# Designing a minibinder against a Bacillales phospholipase A2-like protein

The target was a phospholipase A2-like domain-containing protein from Bacillales.

Target sequence: MRRQRKAAFCFPGGYRWCGPGCSGPGEPINDVDAICKEHDLCYRRTGDHCKCDQAFLERMQLKIDPTTVKGRHARTMYHYMRYQSLFTCGFRKM

Starting minibinder: MSKSDKFLDAFDSFLDNLEKIFLKNKPSEKDRKELRKEYHKVIYGEGAEEALKAFEKYKKSGKYKDEMEKVIKSVKIIIKLKQ

This is the structural model for those sequences.
């Protein structure tokens, strides 16, 4: 059974899909936000949180760039998901 | 750096050092549950000051030393930038 969404916290910078409980509406503002949207849809479609988190990490890692604002945002979102995946993928891989 | 960029950098450091506590220090099941609860207080933006008090108790008891000091530093920055 899907839980009701809690109050959204979208990461600063205009993101519509990135952040806890942050799931639109509207088009993603950039490719980083699009990766967040794909992750939200993955949760909704499959329910396999570990796989969805791993796919997010692979895609977001490619966007990390310390020389751009968007690239630093990608780094933060990458770390956010790294921490979350500790709980969704379990510790057996750790 | 903009205020938004400074906030996200502090949040990045917070997340990185919490992850290190889990990977390097292998916290007990009790501590993992508590740290996850306090983490949620910081990321949802309500209860960050209470989370800070909890993290400072860990520091005072000598647990997770260098990582916990960095977690505390980051949370203080996050709280200040939200004002």
């Amino acid at each position: 059974m899907r839980r009701q969404r809690k109050a959204a916290f979208c990461f600063p910078g205009g993101y519509r899909w990135c952040g806890p409980g942050c799931s639109g509406p509207g088009e993603p503002i950039n490719d980083v936000d699009a990766i967040c949207k794909e992750h939200d849809l993955c949760y909704r479609r499959t329910g396999d949180h570990c796989k969805c988190d791993q796919a997010f990490l692979e895609r977001m890692q490619l966007k990390i760039d310390p020389t751009t604002v968007k690239g630093r945002h990608a780094r933060t979102m990458y770390h956010y998901m790294r921490y979350q995946s500790l709980f969704t993928c379990g510790f057996r891989k750790m | 750096m903009s205020k938004s960029d400074k906030f996200l950098d502090a949040f990045d450091s917070f997340l990185d050092n919490l992850e290190k506590i889990f990977l390097k220090n292998k916290p007990s099941e009790k501590d993992r549950k508590e740290l996850r609860k306090e983490y949620h207080k910081v990321i949802y933006g309500e209860g960050a000051e209470e989370a800070l008090k909890a993290f400072e108790k860990y520091k005072k008891s000598g647990k997770y030393k260098d990582e916990m000091e960095k977690v505390i530093k980051s949370v203080k920055i996050i709280i200040k930038l939200k004002q």

All structures and binding outcomes here were computed, and would need experiments to confirm them.

## Variant 1

The first changes were D12→E and L23→Q, both in binder helix 1. D12 had lain against target T76, forming a salt bridge with R75 and a hydrogen bond with H79, while L23 grazed target R82 and L86. Our calculations indicated that the pair disfavored complex formation, so the starting design remained the running best. No reliable pose emerged. The longer glutamate may have fitted aspartate's partners poorly, but neither change was tested alone.

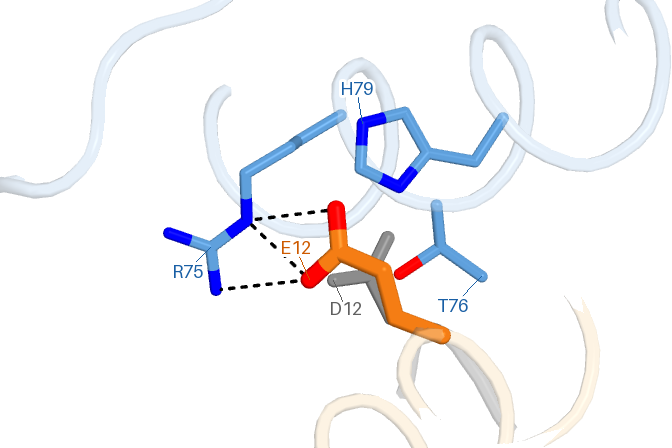
Binder D12→E, with the old side chain in gray, the new one in orange, and target R75, T76 and H79 in blue. Here and below, any dashes link polar atoms that lie close in one sampled model; the text counts only contacts that most of the models share.

## Variant 2

R36→M replaced a helix 2 arginine that rested on target F87. Given this change, the variant was expected to fall short of the running best in binding, and it was dropped. It could not be placed with confidence, leaving the cause unclear.

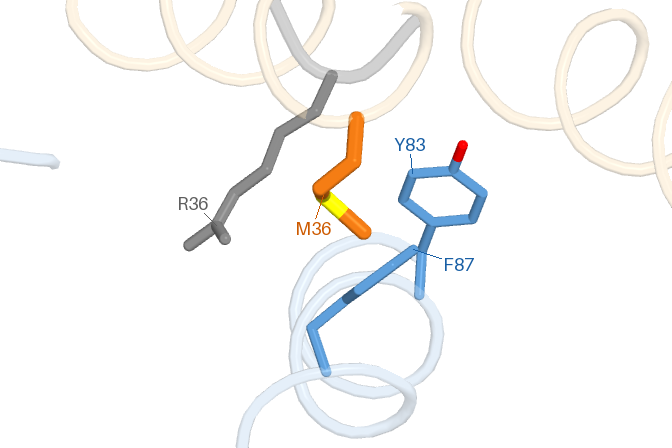
R36→M beside target Y83 and F87.

## Variant 3

L8→Y altered a helix 1 leucine that sat among target F11, P12, H73 and T76, with a backbone hydrogen bond to T76. Predicted affinity improved, making this the running best. Tyrosine kept all four neighbors and hydrogen-bonded to the backbone of target P12, although the T76 bond was lost. Its ring and hydroxyl probably suited a site offering both packing surface and exposed loop backbone.

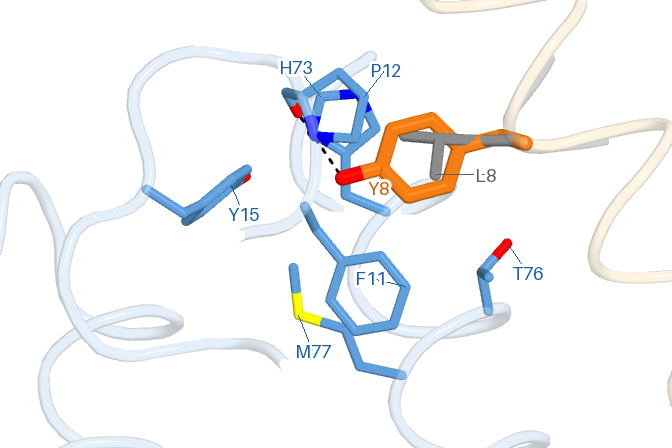
L8→Y among target F11, P12, H73 and T76.

## Variant 4

Y8→I exchanged that tyrosine, with its bond to target P12, for a branched aliphatic residue. The calculations indicated that this strongly disfavored complex formation, and Y8 stayed. There was no dependable pose. Isoleucine lacks the ring and hydroxyl, and its β-branch may also have fitted less well than the original leucine.

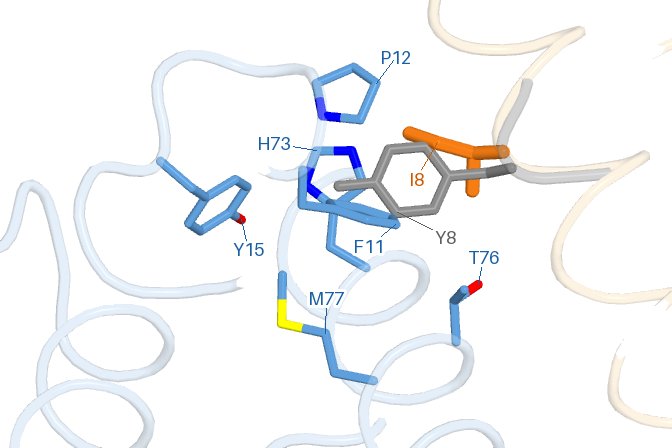
Y8→I with target F11, P12, H73 and T76.

## Variant 5

L15→K put a charge where binder helix 1 met target H79, Y80 and Y83. The variant was expected to bind far less well than the running best and was discarded. No convincing complex was found, plausibly because burying lysine among these rings cost too much desolvation.

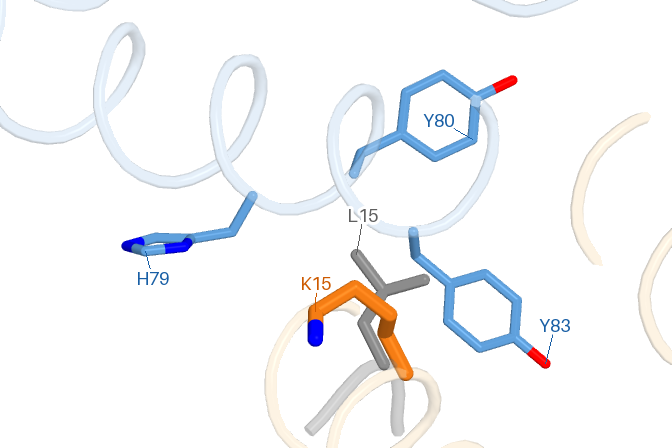
L15→K facing target H79, Y80 and Y83.

## Variant 6

Y8→I, D12→L, R36→Y and Y39→G came together. On the target, the old residues had engaged the P12 site, the R75/T76/H79 patch, F87 and Y83, respectively. Predicted affinity fell sharply, and the set was rejected. The pose was uncertain. Y8→I had been damaging alone and could have accounted for the loss, so little could be inferred about its companions.

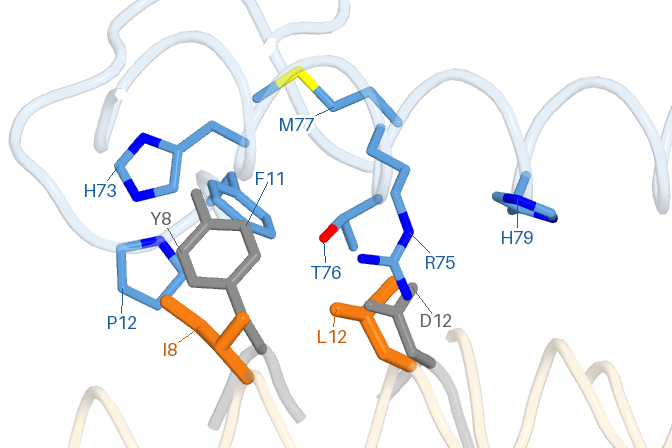
Y8→I and D12→L near target P12, H73, R75, T76 and H79.

## Variant 7

E19→D shortened a helix 1 side chain that formed a salt bridge with target R82 and touched Y83. By calculation, this was roughly neutral toward complex formation, and E19 stayed. Aspartate lost the bridge and only brushed target H79 and Y83, suggesting that the ion pair contributed little net stability.

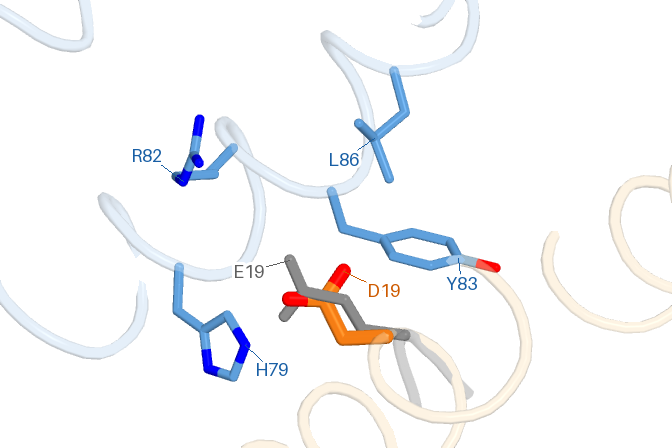
E19→D near target H79, R82, Y83 and L86.

## Variant 8

D12→L and R36→F replaced two charged residues. D12 had made polar bonds to target R75, T76 and H79, and R36 had leaned on target F87. The variant was expected to surpass the running best in binding, and it took over. L12 packed against target R75 and H79, and F36 against target F87. Leucine may have been cheaper to bury than aspartate, and phenylalanine offered ring-to-ring packing, but their contributions could not be separated.

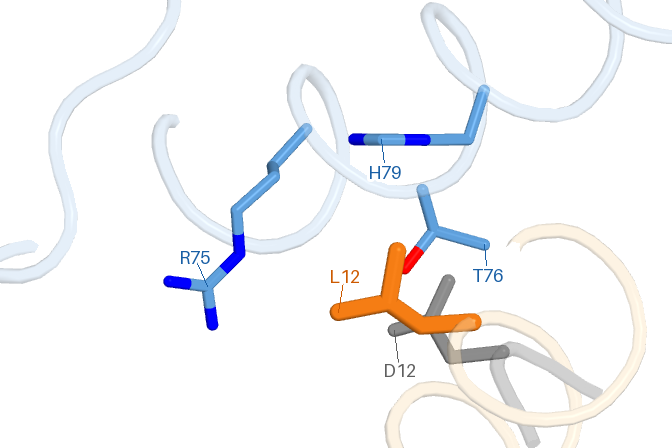
D12→L against target R75, T76 and H79.

## Variant 9

Next came Y8→F, L12→K, F22→Q and L81→K. Y8 had bonded to target P12, L12 had touched target R75 and H79, and F22 had nestled among target Y83, L86, F87 and F91. Binder L81, in helix 4, had no lasting partner. Computed affinity dropped steeply, and none was kept. With no trustworthy pose, the suspects included the missing hydroxyl, a positive charge beside target R75 and the loss of a well-packed ring.

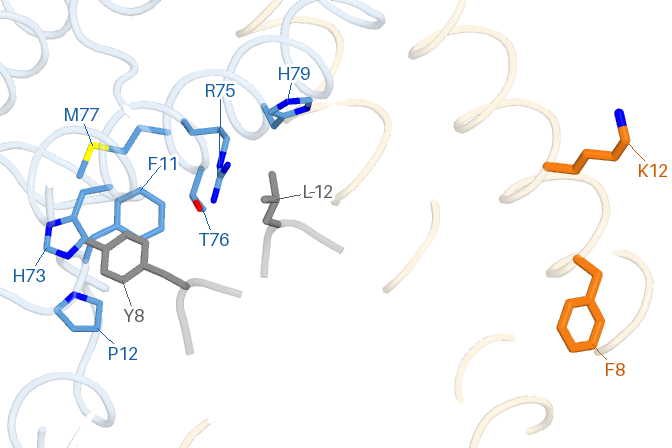
Y8→F and L12→K laid onto the earlier design's pose, near target P12, H73, R75 and H79.

## Variant 10

D16→L changed a helix 1 aspartate that only just reached target H79. Our calculations indicated that it favored complex formation, and it joined the running best. Leucine settled against that histidine, probably extending the nonpolar surface formed by binder L12 and L15.

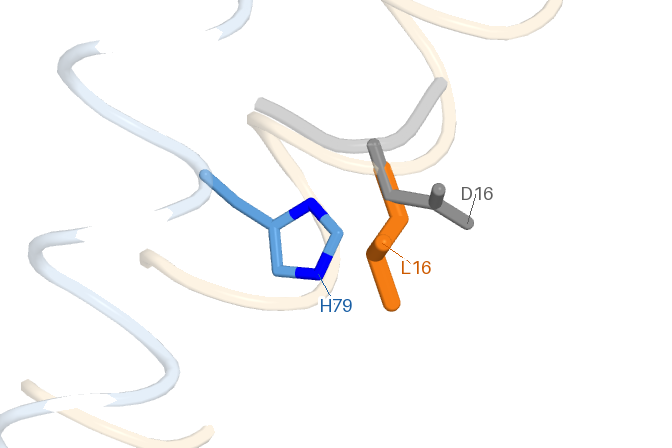
D16→L beside target H79.

## Variant 11

S4→E and F11→L both lay in binder helix 1. S4 had skimmed target P12, G13 and H73, while binder F11 contacted the target's own F11 and T76. The variant was expected to bind better than the running best and replaced it. E4 rested on target P12 and hydrogen-bonded to H73, and L11 kept both existing partners. Binder I43 and Y44 also gained contact with target Y80 and K6, respectively. Glutamate's reach, leucine's smaller bulk or both may have helped.

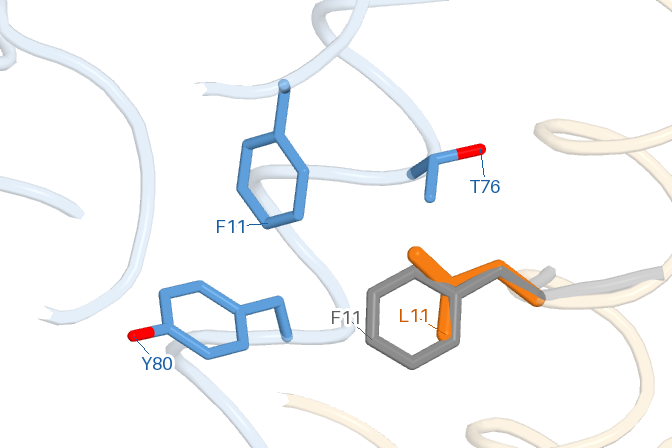
Binder F11→L against target F11, T76 and Y80.

## Variant 12

This variant combined L12→D, L18→R, E19→K and R32→Y. On the target, the old residues had contacted R75/H79, Y83, H79/R82 and F91, respectively. Modelled affinity was greatly diminished, and the running best stood. D12 bonded to target T76, K19 to target Y83, and Y32 lay on target F87 and F91. R18 made only glancing contacts, however, and binder L16 and F22 lost their hold on target H79 and Y83. Trading two leucines for charges probably eroded the nonpolar face.

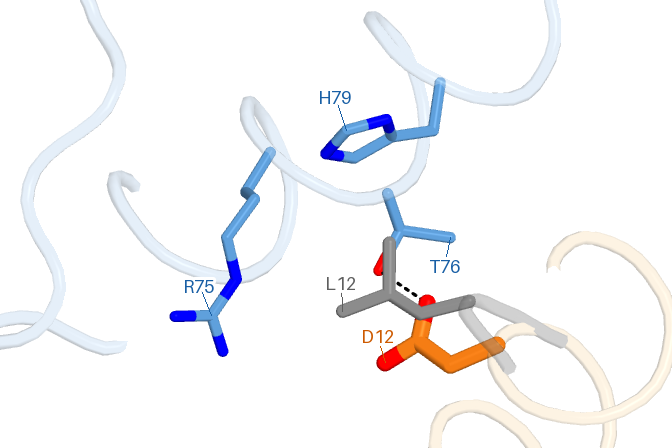
L12→D with target R75, T76 and H79.

## Variant 13

L23→V trimmed a binder leucine that by now touched target M94. The calculations showed about the same tendency to form a complex, and L23 stayed. Valine found no persistent partner, so this peripheral contact appeared dispensable.

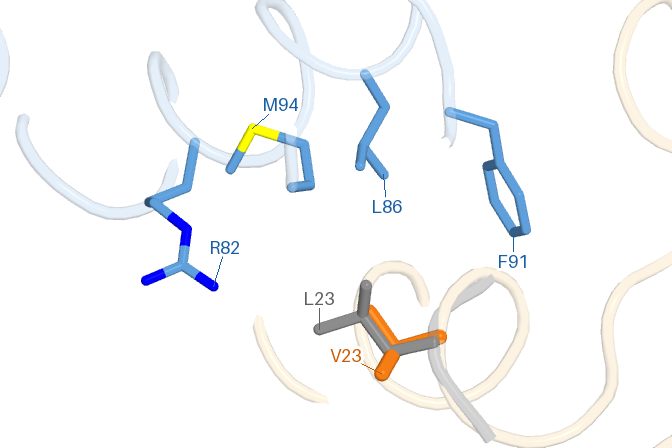
L23→V near target R82, L86, F91 and M94.

## Variant 14

L15→M and L18→M replaced leucines lying against target H79/Y80 and Y83, respectively. The variant was expected to fall short of the running best in binding and was set aside. Both methionines kept those partners, and M15 also reached target F11 and T76, but binder E4 lost its bond to target H73 and binder Y44 left target K6. Those losses, or the cost of ordering flexible side chains, may have outweighed the added contacts.

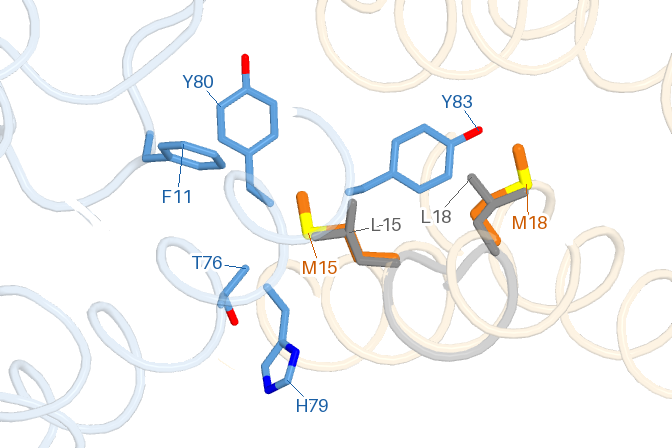
L15→M and L18→M along target F11, T76, H79, Y80 and Y83.

## Variant 15

E4→N and Y8→Q altered the binder residues that hydrogen-bonded to target H73 and P12, respectively. Predicted affinity fell far below the running best, and neither was kept. N4 hardly reached target P12, while Q8 touched target H73 and bonded to T76 but lost P12. The grip on that loop had apparently loosened.

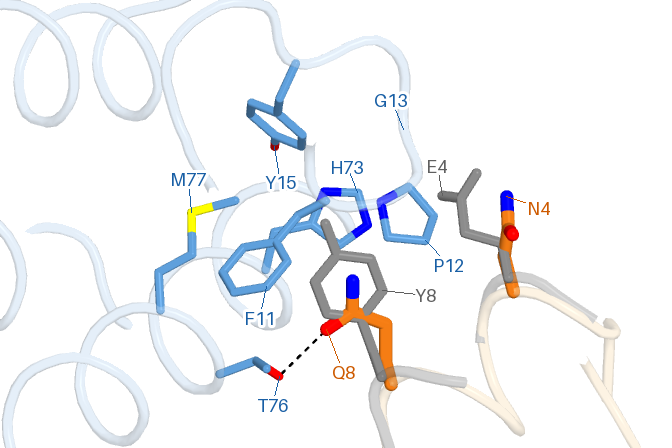
Y8→Q and E4→N around target P12, G13, H73 and T76.

## Variant 16

Y39→G, H40→Q and Y44→E in binder helix 2 came with K82→R in helix 4. Y39 had touched target Y80 and Y83, and Y44 target K6 and P20, while the other two had no stable contacts. Our calculations indicated that the set favored complex formation, and it became the running best.

E44 formed a salt bridge with target K6 while staying on P20, and binder R82 reached target F9. G39 only grazed target Y83, but binder F36 and Q40 gained backbone hydrogen bonds to that tyrosine. Removing the bulky Y39 may have let it approach helix 2, although no change was isolated.

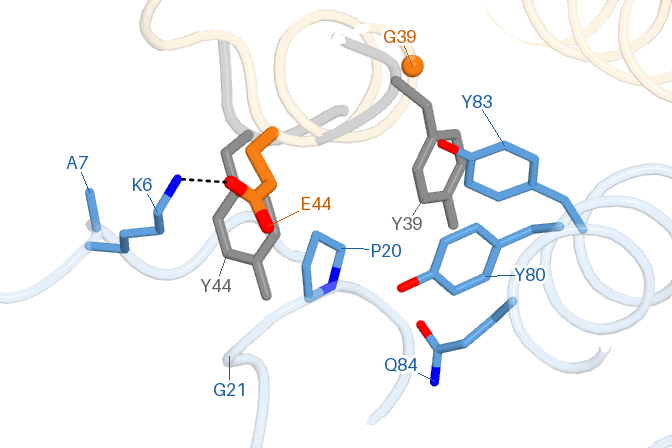
Y44→E and Y39→G with target K6, P20, Y80 and Y83.

## Variant 17

E4→L, L11→M, E19→Q and G39→L were made together. E4 had hydrogen-bonded to target G13 and H73, L11 had touched target F11 and T76, E19 had paired with target R82, and G39 had lain near target Y83. The variant was expected to bind less well than the running best and was not adopted. L4 packed without hydrogen bonds, M11 lost target F11, and Q19 lost the salt bridge. L39 contacted target Y80 and Y83, but the backbone bonds to Y83 disappeared, consistent with leucine obstructing its approach.

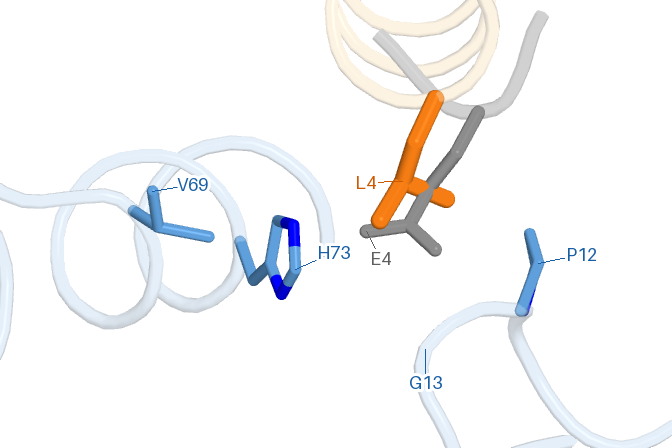
E4→L beside target P12, G13, V69 and H73.

## What the predictions favor

The best design overall was variant 16, predicted to bind far better than the start. It carried S4→E, L8→Y, F11→L, D12→L, D16→L, R36→F, Y39→G, H40→Q, Y44→E and K82→R.

Final sequence: MSKEDKFYDALLSFLLNLEKIFLKNKPSEKDRKELFKEGQKVIEGEGAEEALKAFEKYKKSGKYKDEMEKVIKSVKIIIKLRQ

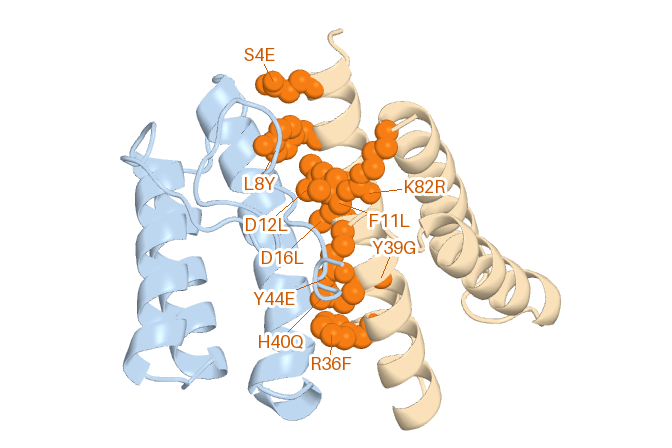
The final complex, with the target in pale blue, the binder in pale orange and side chains that differ from the start as orange spheres.

The predictions favored a largely nonpolar helix 1 with polar anchors near its start. The best-isolated preferences were tyrosine at binder position 8, bonding to the target P12 backbone, and leucines at 15 and 16 around target H79. Leucines at 11, 12 and 18 and phenylalanines at 7 and 22 completed that face, with E4 bonding to target G13 and H73, though none of these was tested alone.

In helix 2, grouped changes favored phenylalanine at 36 against target F87, glycine at 39 beside target Y83, and glutamate at 44 opposite target K6. Binder positions 19 and 23 tolerated conservative shortening. The predictions argued against replacing Y8, putting lysine at 15 or using methionine at 36. Less directly, they also discouraged swapping interface leucines for methionine and placing charged or polar side chains at 12, 18 and 22.